Fitting a minibinder to a TIGR04076 family protein

A protein surface that mixes oily and charged side chains poses a double problem: a binder has to cover the nonpolar parts without leaving the charges cut off from water and unpaired. The site on this bacterial TIGR04076 family protein was such a surface, a helix and neighbouring loops where aromatic and aliphatic residues lay among acidic and basic ones.

Target sequence: MAGGGNVSDLVKITVLKKMVMDDIVETYAEKPIPVCNKFEEGAVFITDGRKVPEGFCTWAWADIFKDIIFVRNHMECIGTKGKKTQVASCTDGFRPVVFLIEPYEG

Starting binder, 71 residues: NKAIDRLIESLRRRFERVAGKYANDSKKRWRYLVAKTALDGIIALFRASPKKNLKGLANAVQDLIDFVPAQ

Predicted structure:
Amino acid sequence: MAGGGNVSDLVKITVLKKMVMDDIVETYAEKPIPVCNKFEEGAVFITDGRKVPEGFCTWAWADIFKDIIFVRNHMECIGTKGKKTQVASCTDGFRPVVFLIEPYEG
Amino acid sequence: NKAIDRLIESLRRRFERVAGKYANDSKKRWRYLVAKTALDGIIALFRASPKKNLKGLANAVQDLIDFVPAQ
Repeated sequence: MAGGGNVSDLVKITVLKKMVMDDIVETYAEKPIPVCNKFEEGAVFITDGRKVPEGFCTWAWADIFKDIIFVRNHMECIGTKGKKTQVASCTDGFRPVVFLIEPYEG
Repeated sequence: NKAIDRLIESLRRRFERVAGKYANDSKKRWRYLVAKTALDGIIALFRASPKKNLKGLANAVQDLIDFVPAQ
């Protein structure tokens, strides 16, 4: 694709970190809970915001969809360096997964 | 800001007018609910953003509408 570096309609989602909230799990979980097994750290997904990528957890998609669409439309993000990316997580209170959501430049 | 509030309300009505027909569609209901939830989130992010990108907001609402009937 000619033009390199121009903003596109696509969004890149990178799995940054998988977490377990050990103290919360110990106190409230019915049984031990391991880190999320639906994603690998460093995994990358490219989306147009309309098709949920194959293998992408639909619960996580629902949680971060607002962020995907915000970034896709080049709106000024809050709290991130450069203000072009979002950092968002799924809503699992025991074992959240954190994503970087950014414009895909190809 | 009253103009921004009126725009947001008109965009919410547009979302429901177009996408709301899927609220009881057994195959598309999940997509409708996800997009409806994201609408509130988009508005919250827009209000918190220092730059009021009105075109971006309108386009984002259209993206939510387009998500609902997609495969």

Every structure and outcome here was computed rather than measured, with effects judged by comparing predicted interfaces.

At the start, the binder's second helix laid W30, V34, A38, I42, L45 and F46 along the site, and its third helix added D63, L64, D66 and F67. Each design was made from the best binder so far, called the template.

The L64->N design was predicted to be no different from the template in binding. Leucine on the third helix had rested against target F65 and I69, which the polar asparagine only grazed. That packing apparently mattered little, but with no gain, leucine stayed.

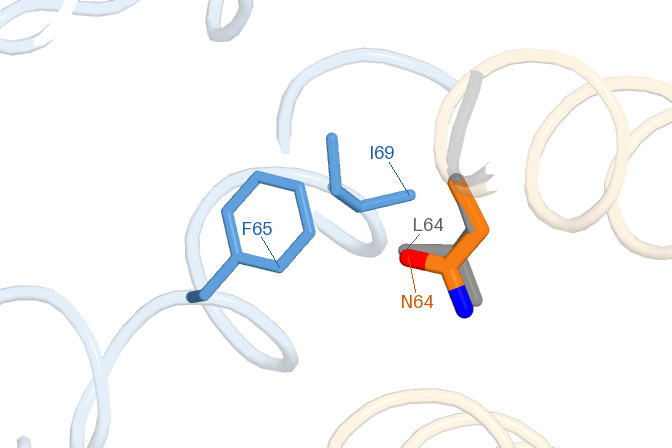
Binder L64->N beside target F65 and I69, with the old side chain gray, the new one orange and target residues blue. The close-ups each come from a single predicted structure, whose polar contacts are dashed; the text follows the consensus of the predictions, so the two can differ.

For K51->R, the computed verdict was destabilizing for binding. Lysine, in the loop between the binder's second and third helices, had lain against target E76, and arginine formed a salt bridge with it. The contacts did not explain the decline, though exposed ion pairs often barely repay the cost of shedding water. Lysine was retained.

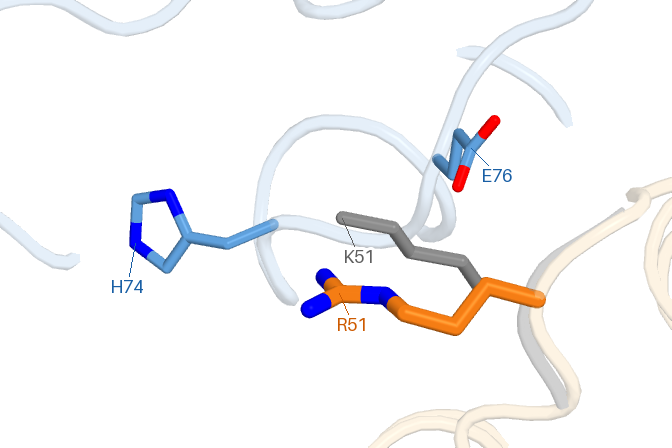
Binder K51->R beside target H74 and E76.

Relative to the template, F67->Y made a better binder in the prediction. Phenylalanine had nestled among target R50, V52, W61 and F65. Tyrosine kept R50 and F65, gave up V52 and formed a hydrogen bond to W61, while binder D66 stopped packing against target R50. The hydroxyl may have helped by finding a polar partner while the ring still covered nonpolar surface. This design became the template.

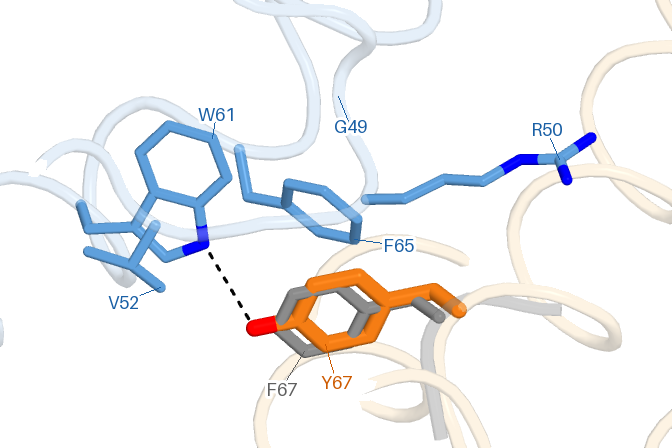
Binder F67->Y among target R50, V52, W61 and F65.

All told, the N53->D design was expected to bind more strongly. This loop asparagine had skimmed target N73, H74 and M75, and aspartate skimmed only the latter two. Binder L57 and A60 also eased away from target M75 and N73, respectively. These changes offered no clear reason for the gain, but the substitution was carried forward.

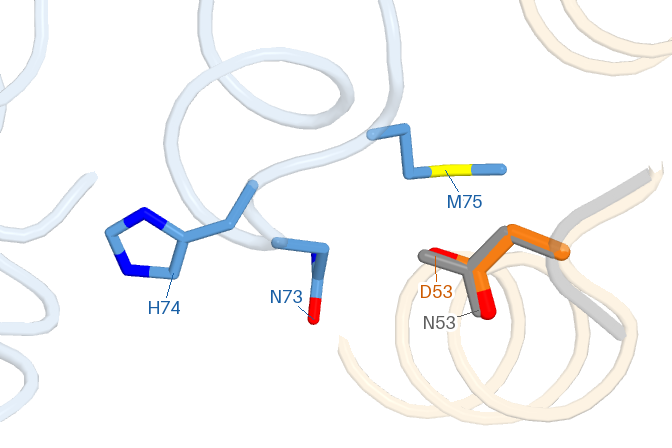
Binder N53->D near target N73, H74 and M75.

The I42->V design was predicted to bind less avidly than the template. Both side chains, on the second helix, met target K66 and I69. Valine is one carbon smaller and perhaps filled the space less well in this setting. The template was unchanged.

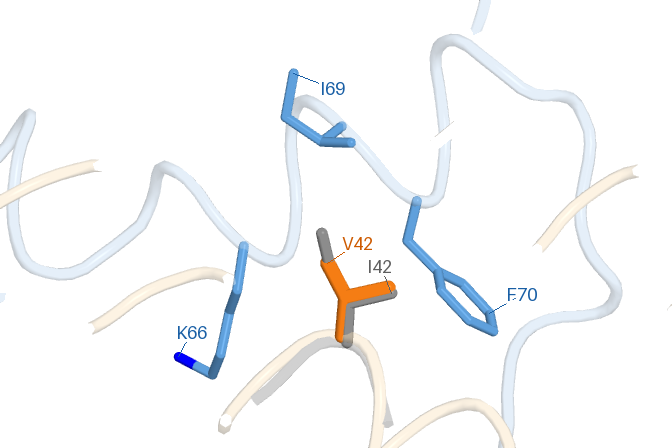
Binder I42->V facing target K66, I69 and F70.

With V18->I, T37->R and I42->V together, the modelled hold on the target became tighter. On the second helix, threonine had made no lasting contact, whereas arginine lay against target D63 and formed a salt bridge to it. Position 18, on the first helix, engaged the target neither before nor after. Valine kept the contacts with target K66 and I69, and binder L45 gained target I78. Since valine alone had hurt, the new charge pair was a plausible source of the gain, though this design did not isolate it. All three substitutions entered the template.

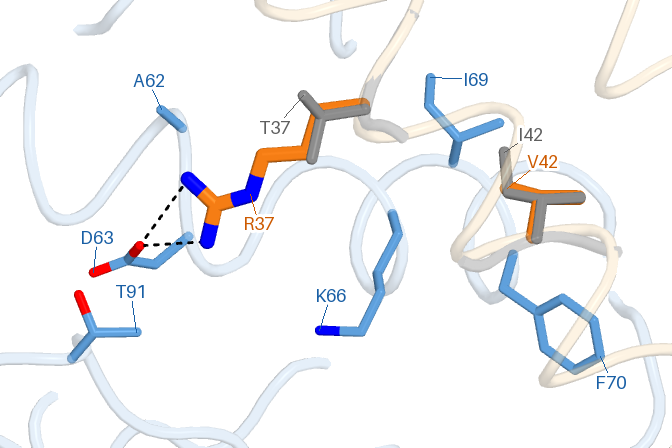
Binder I42->V and T37->R with target D63, K66 and I69.

The design combining K21->P, R37->T and V42->I was a far weaker predicted binder than the template. Threonine gave up the salt bridge to target D63, isoleucine still met target K66 and I69, and binder L45 lost target I78. Position 21 had no stable contact either way, but proline can disrupt a helix, so the lost bridge could not take sole blame. None was kept.

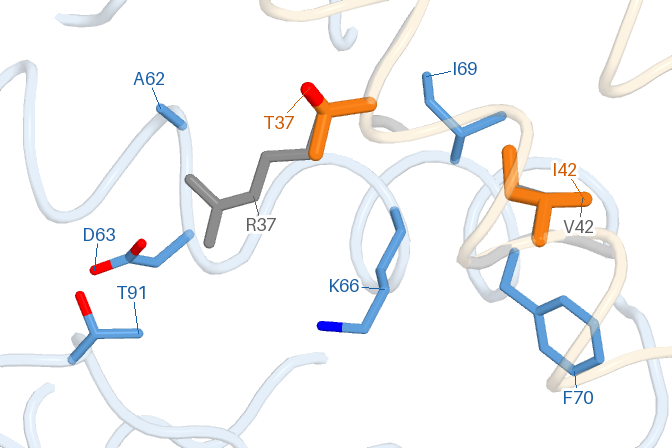
Binder V42->I and R37->T with target D63, K66 and I69.

For Y67->Q, the prediction was strongly destabilizing for binding. Glutamine still touched target R50 and F65, but traded the hydrogen bond to W61 for one to the backbone of target G49. Binder R31 also lost its bond to the target R50 backbone. A flexible amide seemed a poor replacement for a broad ring, and tyrosine stayed.

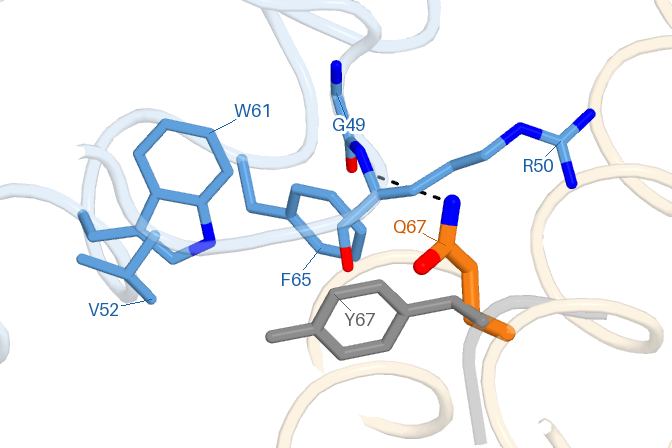
Binder Y67->Q among target G49, R50, W61 and F65.

Relative to the template, A38->L, K51->E and D63->L together made a much poorer binder by prediction, and were discarded. In the template, binder A38 sat against target F65 and K66, and binder K51 against target E76. Binder D63 touched target I69, paired its charge with R72 and hydrogen-bonded to N73. The new design could not be placed reliably, so crowding at 38, repulsion at 51 and lost polar bonds at 63 were only possibilities.

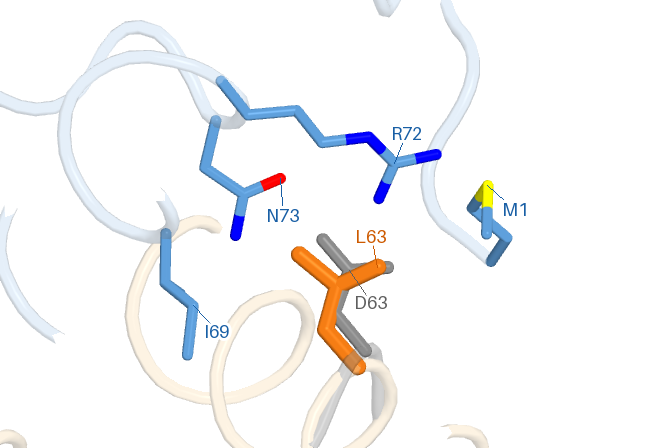
Binder D63->L with target I69, R72 and N73.

Overall, the Y67->F design was computed to bind about as well as the template. Phenylalanine lost the hydrogen bond to target W61 but regained packing on W61 and V52, and binder D66 returned to target R50. Tyrosine stayed, although its earlier advantage did not recur in this background, suggesting that the ring mattered more than the hydroxyl.

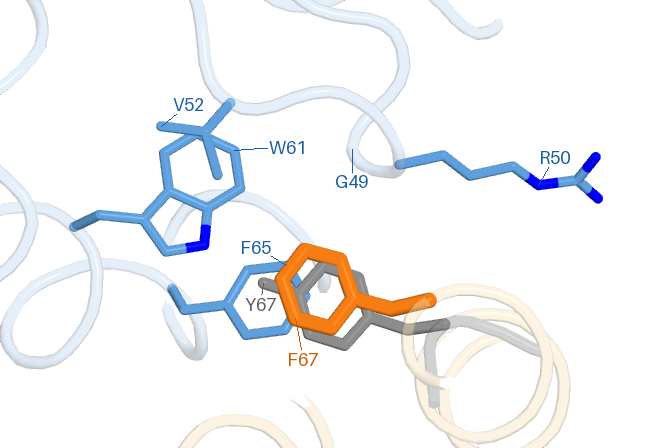
Binder Y67->F among target R50, V52, W61 and F65.

The K2->P design was expected to bind much as the template did. Neither residue held on to the target, though binder W30 gained target W61 and binder F46 lost target M75. Proline is usually tolerated at the very start of a helix, which may explain the indifference. It was not adopted.

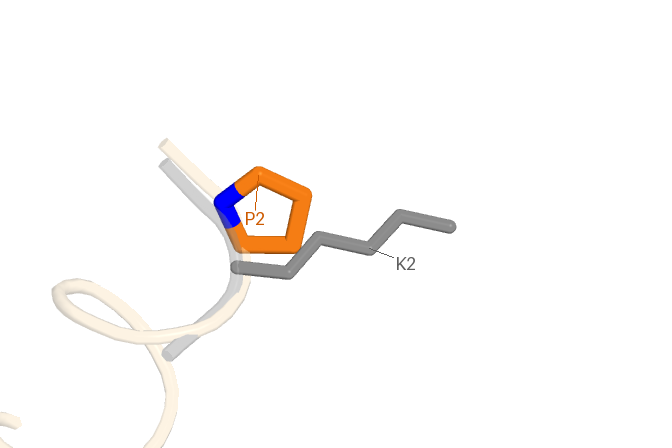
Binder K2->P, with no target residue near enough to draw.

With A60->Y, the predicted hold became far looser. Alanine on the third helix had only brushed target I69, N73 and M75. Tyrosine pressed against I69, F70 and M75 and hydrogen-bonded to the target K66 backbone. However, binder V42 lost target K66 and I69, and binder R37 lost its packing on target D63. The large ring probably won its contacts by displacing the second helix. Alanine remained.

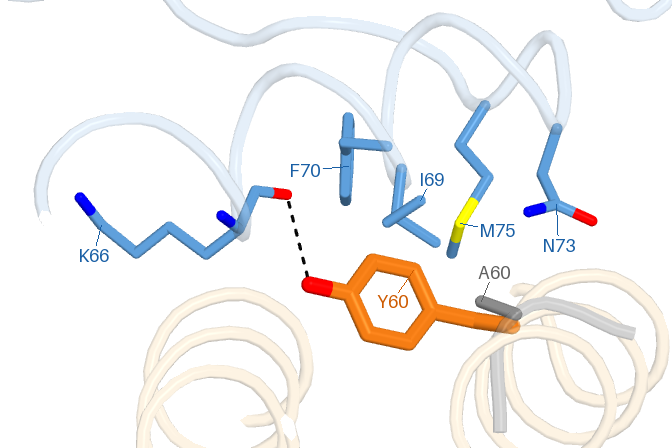
Binder A60->Y with target K66, I69, F70 and M75.

The Y67->N design was modelled as a much weaker binder than the template and was dropped. Asparagine hydrogen-bonded to the backbone of target G49 and R50 and still touched F65, but lacked tyrosine's packing on R50 and bond to W61. As with glutamine, backbone hydrogen bonds apparently could not make up for the ring.

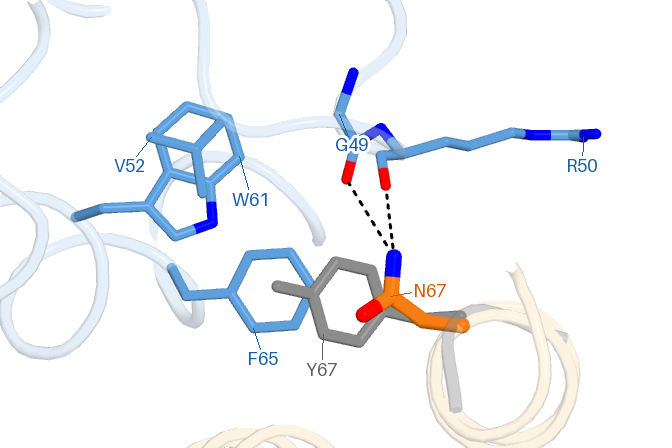
Binder Y67->N among target G49, R50, W61 and F65.

For A38->L, L45->K and L57->M together, the computed verdict was severely destabilizing for binding. Binder A38 had fitted against target F65 and K66, binder L45 had covered target K66, F70 and I78, and binder L57 had just reached target M75. No trustworthy arrangement of the new complex emerged. Lysine on an oily patch beside another lysine could have been costly, as could bulk at 38, but the effects were inseparable. The template stood.

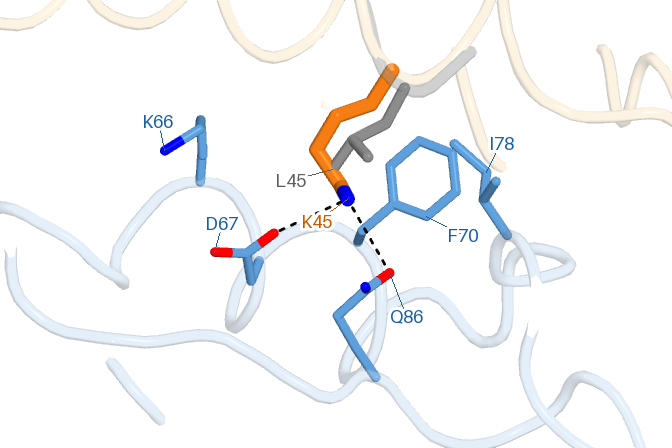
Binder L45->K with target K66, F70 and I78.

Relative to the template, R37->H made a far poorer predicted binder. Histidine, shorter and mostly uncharged, lost arginine's packing and salt bridge with target D63 and merely grazed target A62. Elsewhere, binder D63 gained a salt bridge to target R50, and binder F46 lost target M75. This substitution isolated position 37, supporting the inference that arginine's reach and charge were valuable. Arginine was kept.

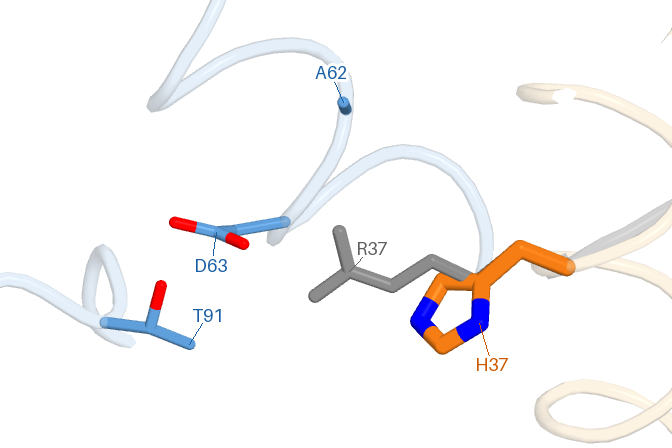
Binder R37->H near target A62, D63 and T91.

Taken together, G41->Q, A60->E and Y67->Q gave a design expected to bind much more weakly. Binder G41 had lightly touched target K66, and binder A60 target I69, N73 and M75, so larger residues may have crowded the interface, but the new placement was too uncertain to tell. Y67->Q had already been very damaging alone, leaving the other two unjudged. None was carried forward.

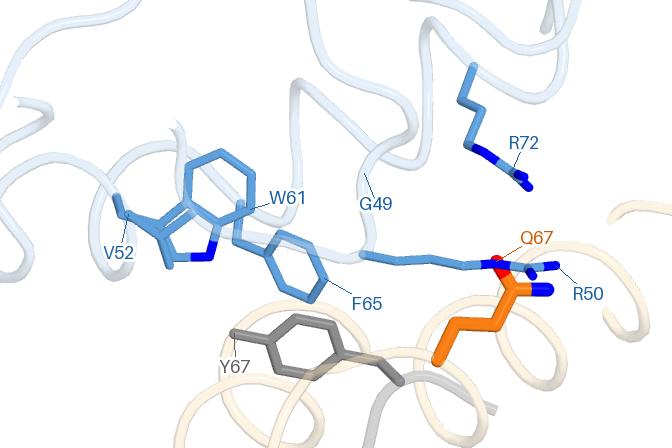
Binder Y67->Q, laid onto the template's pose, with target R50, W61, F65 and R72.

The Y67->L design was predicted to bind far less avidly than the template. Leucine kept only target F65, losing R50 and W61. Binder W30 also came off target V52 and T58, and binder R31 lost its bond to the target R50 backbone. Hydrophobicity alone seemed insufficient here, and tyrosine remained.

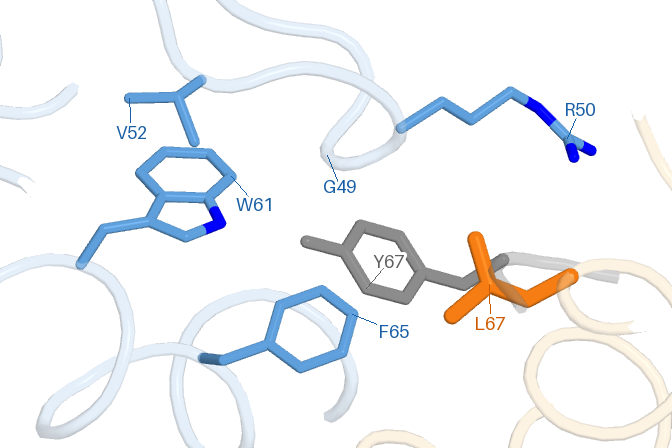
Binder Y67->L among target R50, V52, W61 and F65.

The best design overall carried V18->I, T37->R, I42->V, N53->D and F67->Y. It was predicted to bind far better than the starting binder, with a confidently modelled interface.

Final sequence: NKAIDRLIESLRRRFERIAGKYANDSKKRWRYLVAKRALDGVIALFRASPKKDLKGLANAVQDLIDYVPAQ

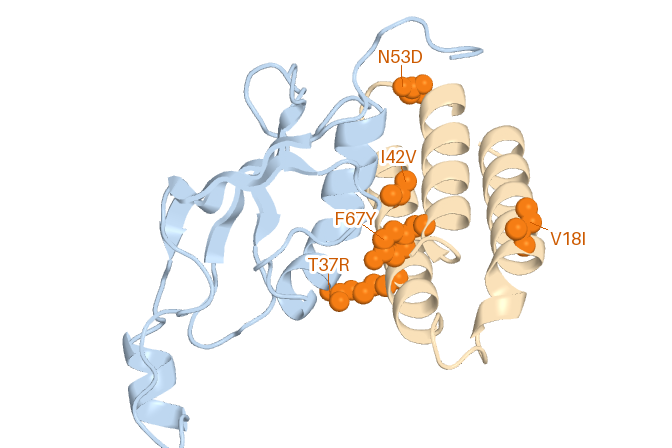
The final complex, with the target pale blue, the binder pale orange and side chains differing from the start as orange spheres.

The predictions favored an aromatic ring at binder position 67, tyrosine or phenylalanine, against target R50, W61 and F65, and an arginine at 37 that could reach target D63. Aspartate at 53 helped for unclear reasons. Binder W30, V34, A38, V42, L45 and F46 supplied a nonpolar face, although valine at 42 was accepted only in combination. Binder D63 paired with target R72 and N73 but was never tested alone.

The predictions disfavored amides or leucine at binder position 67, histidine at 37, arginine at 51 and a bulky ring in place of alanine at 60. Leucine at 38 and lysine at 45 were suspect only as parts of combinations. Above all, added contacts did not reliably improve predicted binding, particularly when they came at the expense of packing already in place.